Scientist: The target is a CinA C-terminal domain-containing protein from Gammaproteobacteria bacterium.

Target sequence: MVNALIVANKTVATAESCTGGWIAKSITDIPGSSKCFLCGMVTYSDQSKKSILGIKSSILKDHGVVSEAVVREMSDKILKMNNSDLSVAVSGIAGPDGGSEDKPVGTVWISWSISSEGEVTSDAIKYNFIGERKLIRKQAVIIALKGLLERLVS

Starting binder: MKKEKQEKFIEKVEKYLKEKGQNIKLYPIESGDSPDFLAMKGKRPLLLIEIRQNKKDKNKVDVFFLPLEEGIEEEFEIIKEAGEKYKKVVQ

This is the structural model for those sequences.
Amino acid sequence: MVNALIVANKTVATAESCTGGWIAKSITDIPGSSKCFLCGMVTYSDQSKKSILGIKSSILKDHGVVSEAVVREMSDKILKMNNSDLSVAVSGIAGPDGGSEDKPVGTVWISWSISSEGEVTSDAIKYNFIGERKLIRKQAVIIALKGLLERLVS
Amino acid sequence: MKKEKQEKFIEKVEKYLKEKGQNIKLYPIESGDSPDFLAMKGKRPLLLIEIRQNKKDKNKVDVFFLPLEEGIEEEFEIIKEAGEKYKKVVQ
Repeated sequence: MVNALIVANKTVATAESCTGGWIAKSITDIPGSSKCFLCGMVTYSDQSKKSILGIKSSILKDHGVVSEAVVREMSDKILKMNNSDLSVAVSGIAGPDGGSEDKPVGTVWISWSISSEGEVTSDAIKYNFIGERKLIRKQAVIIALKGLLERLVS
Repeated sequence: MKKEKQEKFIEKVEKYLKEKGQNIKLYPIESGDSPDFLAMKGKRPLLLIEIRQNKKDKNKVDVFFLPLEEGIEEEFEIIKEAGEKYKKVVQ
């Protein structure tokens, strides 16, 4: 992925919650990543999503932090703040606590945003990952990275 | 993916793996898109399986295997064989 971004002369930024910086770490593990990776923010609390990413309190209240609306805002905001070509954002419930009947442990929303010809578009997908906390987080990281690559080469 | 097709794929793949001496279980991932399954050996997660309709030929599916850890070369190859063999079950 990092080499593909460099060859394409494209940049990426990340906004993470439940993955705790693991997406950004995975990108920066690759030598030369400073050529394509602009910024990774870990907005772990509701307050940090408001204060750092500028996500409106009404969106957080109306949809909850683990939602399509919030994760789209996360990926759109981090992309626009850094003027990156791509972004990925993750918000979810890695557990063991924090689940509900409506959003059980393993519920993870991932959103990718793309800037092309001055237009920003995004798509978001809900996943119900299985396993314990570390495995849920790892699944989210791998899917986020794979989704970046797919959207870069398509 | 429809539940009955998920269950059929799991049944076929797990049977094939057992015949090859592998006690590997598949777990469906409930999502709006891929991936479709998690393969586990006991408590050890092995890989994710993703099945997609081919964009050029709607009568074909592609299957992809995403390793979750290192040192699973034997398991990876056998799961790949099983997944490729039974991928059409989910069409």

All structures and binding effects here are computed predictions, not experimental measurements.

Does I29V make this a better binder?

Colleague: No, a worse one, by prediction. The binder's I29 sits in a loop against the target's F129. Valine is a carbon shorter and may cover that ring less well, but the variant has no reliable bound structure to check.

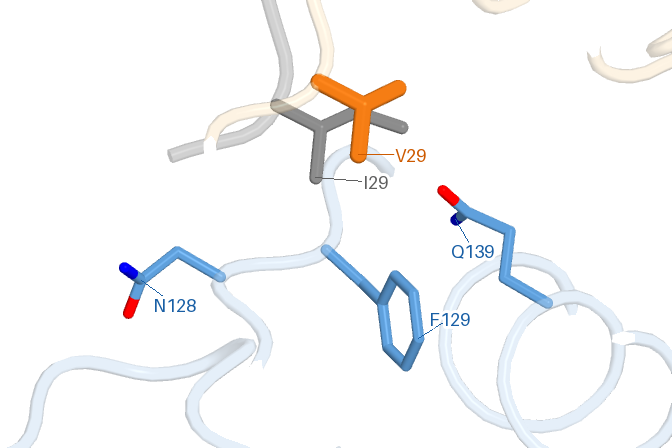
I29V near target N128, F129 and Q139, with the old side chain gray, the new one orange and the target's residues blue. In every panel, a dashed line is a polar contact in that particular model; a bond that most other predictions lack is treated as absent in the text.

Scientist: How would you characterise the impact of I29F on the bound state?

Colleague: It is predicted to be destabilised. An aromatic ring could in principle stack on the target's F129, yet the binder's position becomes uncertain. With both smaller and larger side chains losing, I infer that isoleucine's shape matters.

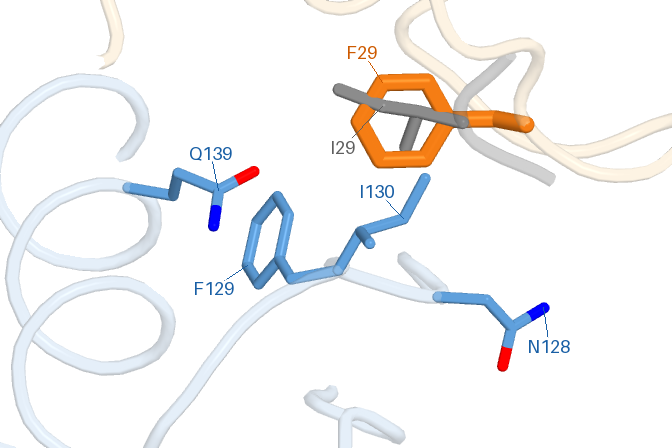
I29F with target N128, F129, I130 and Q139.

Scientist: Is I29V+R52Y+L66Q neutral as far as binding goes?

Colleague: No, it's predicted to be detrimental, with no dependable docking. Tyrosine gives up the salt bridge from binder R52 to target E150, and glutamine puts a polar group where binder L66 lies against target K146. Since I29V loses alone, the other changes can't be judged.

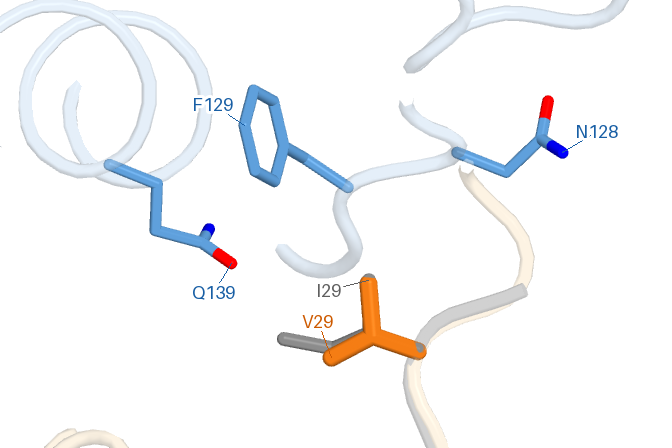
I29V, overlaid on the earlier pose, with target N128, F129 and Q139.

Scientist: Does L38F+L48A weaken or strengthen binding?

Colleague: Weakens it, in the model. These binder leucines lie on neighbouring strands, L38 against target I130 and L48 against target I143. Phenylalanine might crowd one spot and alanine leave a gap at the other, though no trustworthy complex emerges to show either.

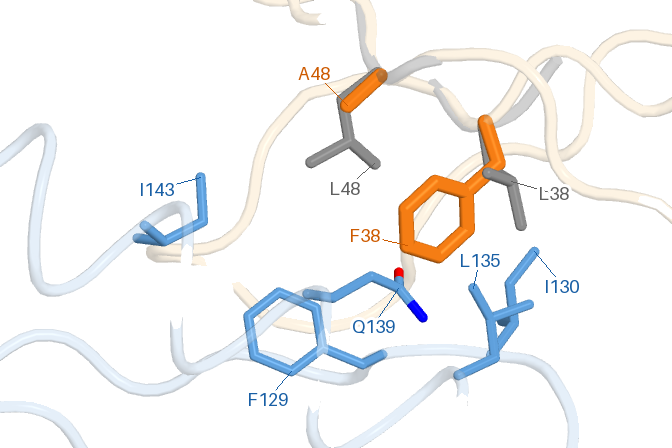
L38F+L48A, overlaid on the earlier pose, with target F129, I130, L135, Q139 and I143.

Scientist: Is binding lower or higher after S31L+E50D+L66W?

Colleague: Predicted to be lower, and the placement is unresolved. Bulk is added where binder S31 meets target Y127 and binder L66 meets target K146. Aspartate also shortens the reach of binder E50, which forms a salt bridge with K146. Any of these could be responsible.

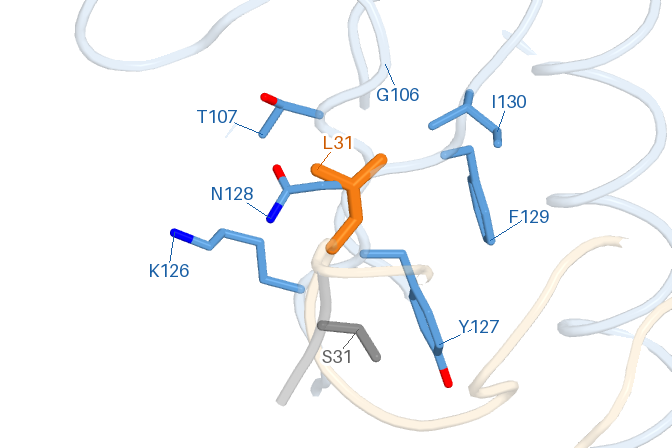
S31L, overlaid on the earlier pose, with target residues including K126, Y127 and N128.

Scientist: Does S31N+L38M+E69Y improve the binder?

Colleague: No, it is predicted to bind worse. Asparagine enlarges the loop residue beside target Y127, and methionine offers target I130 a more flexible partner than leucine. Tyrosine replaces binder E69, which only grazes target K138. Without a reliable structure, I can't separate their effects.

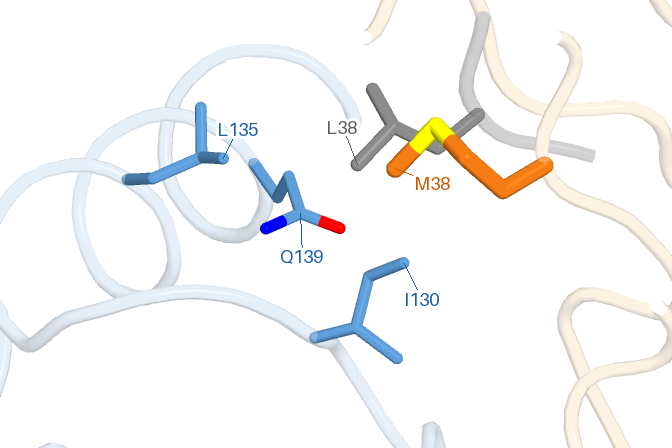
L38M with target I130, L135 and Q139.

Scientist: What does Y27L do to the bound state?

Colleague: The prediction is that it destabilises it. Y27, on the binder's first strand, rests on target I130. Leucine keeps the hydrophobic character but lacks the broad ring and hydroxyl, so those may matter. Where the variant sits is unclear.

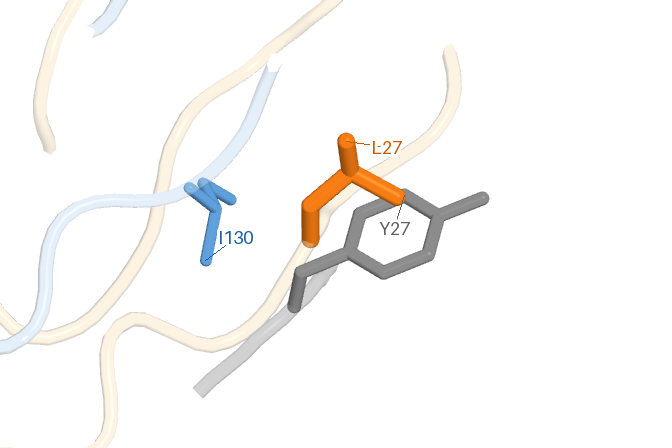
Y27L with target I130.

Scientist: Is P28V+P45Q a neutral change?

Colleague: No, it's modelled as harmful. Binder P28 just brushes target I130, while binder P45 lies against L135 on a target helix. Replacing prolines loosens the backbone, and glutamine is a polar partner for leucine. Either could explain why the docking becomes uncertain.

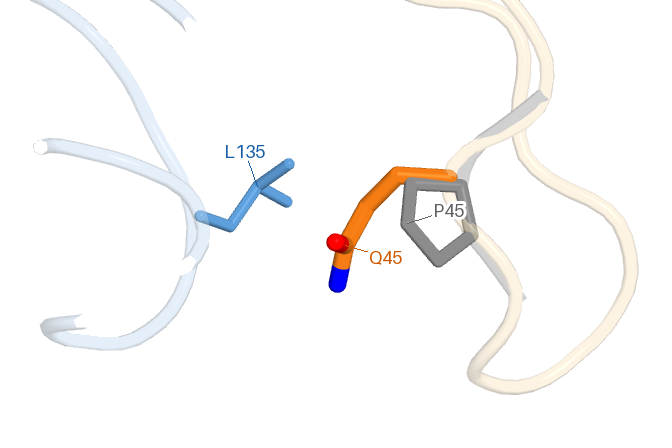
P45Q, overlaid on the earlier pose, with target L135.

Scientist: Does I29K+P45V weaken or strengthen the interaction?

Colleague: It's expected to weaken it, again leaving no credible pose. Lysine brings a charge to the hydrophobic contact with target F129, while valine keeps a nonpolar group for target L135. Every replacement of binder I29 so far loses, so P45V need not be at fault.

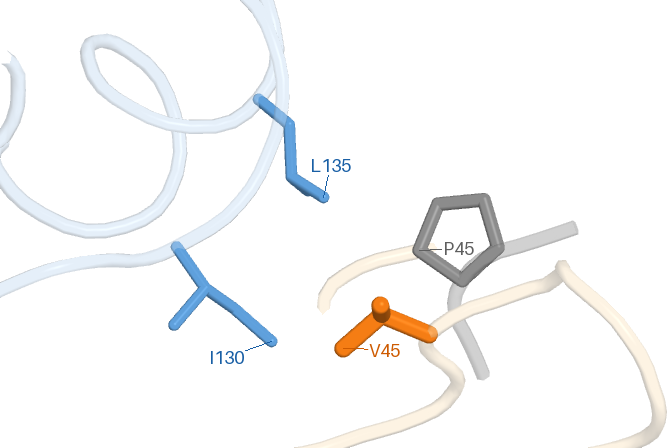
P45V with target I130 and L135.

Scientist: Is binding lower or higher with V61A?

Colleague: Lower, as computed. V61, on the binder's fourth strand, has no stable contact with the target, so contacts don't explain why the pose turns unreliable. The starting complex may simply be fragile, which is a reason for caution about the earlier explanations.

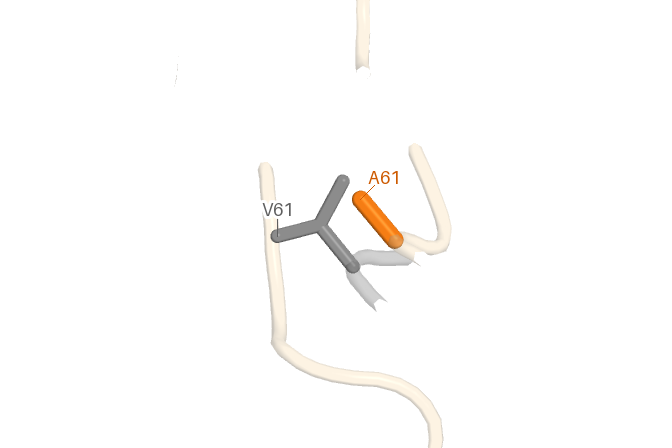
V61A, with no target residue close enough to draw.

Scientist: Does G32R+E69K make a better binder?

Colleague: No, a poorer one, the model suggests. Binder G32 and E69 lie in loops that skim target K126 and K138, respectively. Both changes put positive charge near a lysine, and arginine also removes glycine's flexibility. Repulsion is plausible, but the bound arrangement is undetermined. The starting binder remains the current lead.

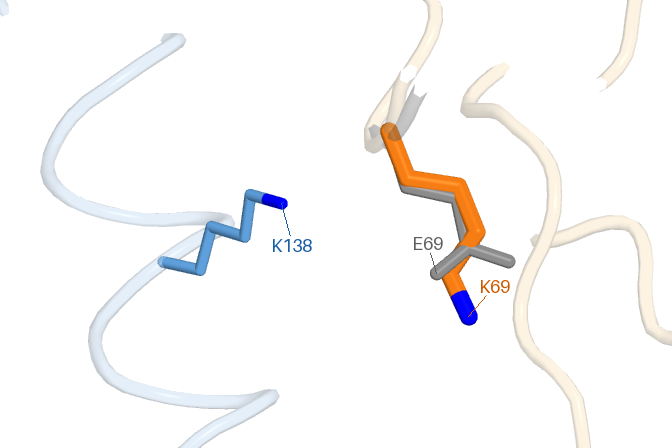
E69K, overlaid on the earlier pose, with target K138.

Scientist: How does D36N affect the bound state?

Colleague: It is predicted to be greatly stabilised, and this design becomes the current lead. D36, on the binder's second strand, makes no lasting target contact, and asparagine only lightly touches target Y127 and I143. Removing a charge beside these largely nonpolar residues may make the surface cheaper to bury.

The interface also shifts. Binder F64 now lies against target K146, and binder E30 trades a hydrogen bond to target N128 that involves backbone for one between side chains. Binder D33 loses its contact with target I125, and binder S34 its hydrogen bond to Y127.

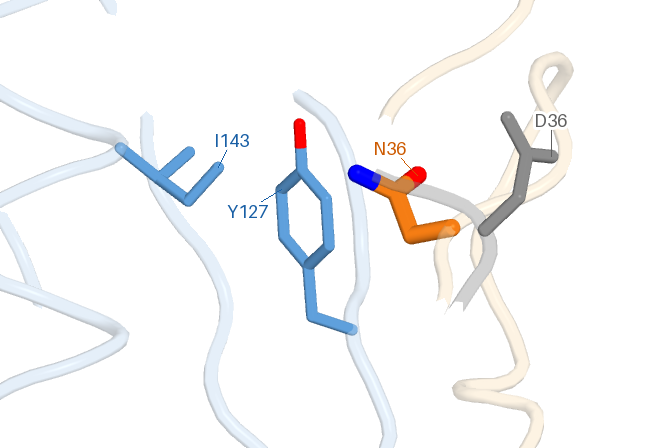
D36N with target Y127 and I143.

Scientist: Is E75D neutral on top of that?

Colleague: Yes, about neutral by prediction, so it isn't kept. Position 75 is in a binder helix, and neither acid engages the target. Binder E50 no longer sits close to the like-charged target E150, but that brings no evident gain.

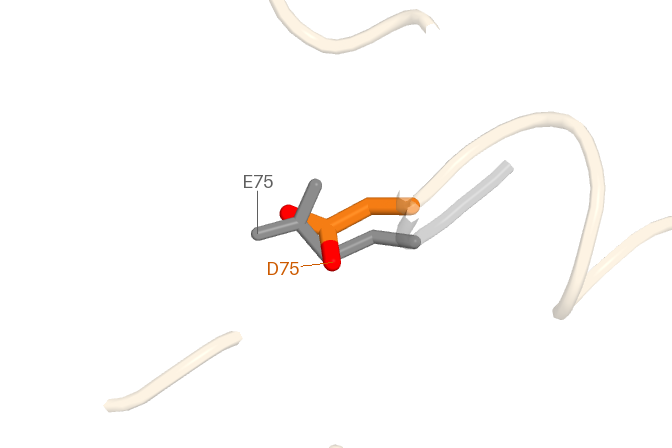
E75D, with no target residue close enough to draw.

Scientist: Does Q22K+F64W+E75D weaken or strengthen binding?

Colleague: Strengthens it, in the prediction, and all three changes enter the current lead. On the binder's fourth strand, F64 meets target K146, whereas the larger W64 also reaches target E150. A broad ring suits the hydrocarbon stretches of those charged side chains. Binder positions 22 and 75 make no stable target contact, and E75D alone changes little. Tryptophan is thus a plausible cause, but it isn't isolated from Q22K.

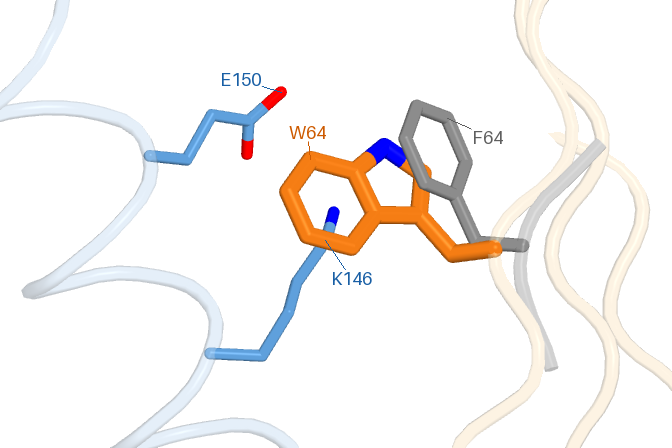
F64W with target K146 and E150.

Scientist: Is binding lower or higher after V63A?

Colleague: Neither; it's computed to be essentially the same, and the current lead stays. Neither valine nor alanine at this binder strand position engages the target. The neighbouring W64 loses its contact with target E150, which suggests that contact is dispensable.

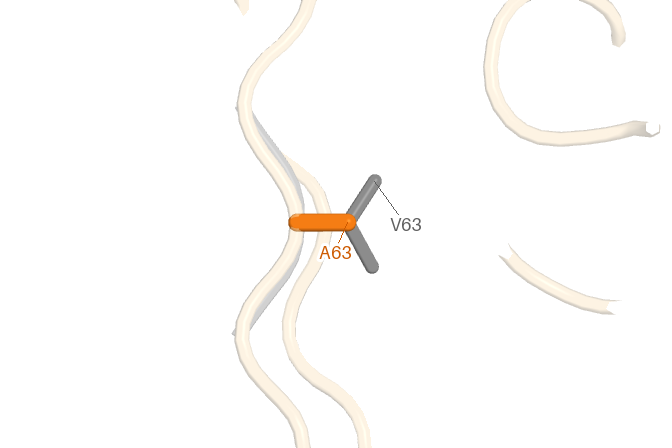
V63A, with no target residue close enough to draw.

Scientist: Does P35S+V63A make this a better binder?

Colleague: Yes, the model says it does, and both changes are kept. Binder P35 lies against target Y127 and I143 at the start, but has no consistent contact in the current lead, and neither does serine. W64 again loses target E150. Since V63A alone is neutral, the gain points to P35S, perhaps in combination with it. Contacts don't explain this; serine may let the second strand relax.

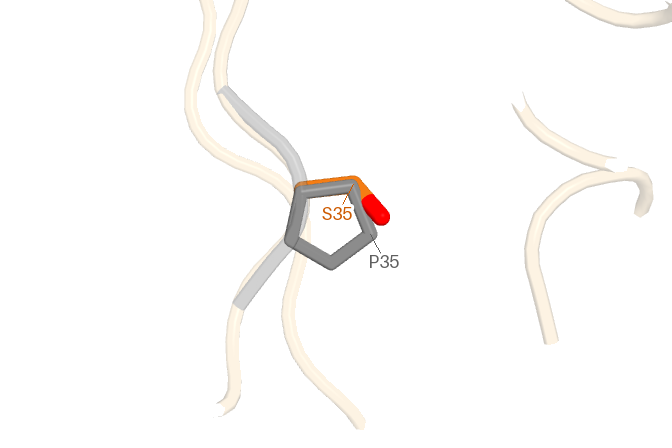
P35S, with no target residue close enough to draw.

Scientist: Which design is best overall?

Colleague: That last one, carrying Q22K+P35S+D36N+V63A+F64W+E75D. It is predicted to bind far better than the starting binder, with a confidently modelled interface.

Final binder: MKKEKQEKFIEKVEKYLKEKGKNIKLYPIESGDSSNFLAMKGKRPLLLIEIRQNKKDKNKVDAWFLPLEEGIEEDFEIIKEAGEKYKKVVQ

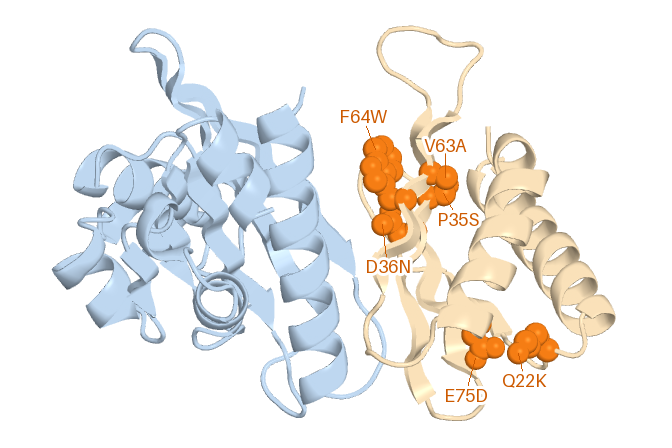
The final complex, with the target pale blue, the binder pale orange and side chains that differ from the start as orange spheres.

Scientist: So what does this target want from a binder?

Colleague: The predictions favor hydrophobic cover across its strand edge and adjoining helices. Binder Y27 and L38 cover target I130, isoleucine at 29 meets F129, and P45 meets L135. Binder L48, L66 and L68 gather around target I142, with L48 also reaching I143.

Polar contacts appear to set the alignment. Binder E30 pairs backbones with target N128, next to the small S31 on Y127, and binder L68 makes a backbone hydrogen bond to target K138. An acid at binder position 50 and a base at 52 complement target K146 and E150, with an aromatic at 64 lying on K146.

The clearest predicted gain comes from neutral asparagine in place of aspartate at binder position 36, and serine at 35 is favored alongside A63. The predictions argue against resizing I29, swapping Y27 for leucine or trimming V61, and more tentatively against positive charge facing the target's lysines. Those warnings all come from the starting binder, which may be unusually easy to upset.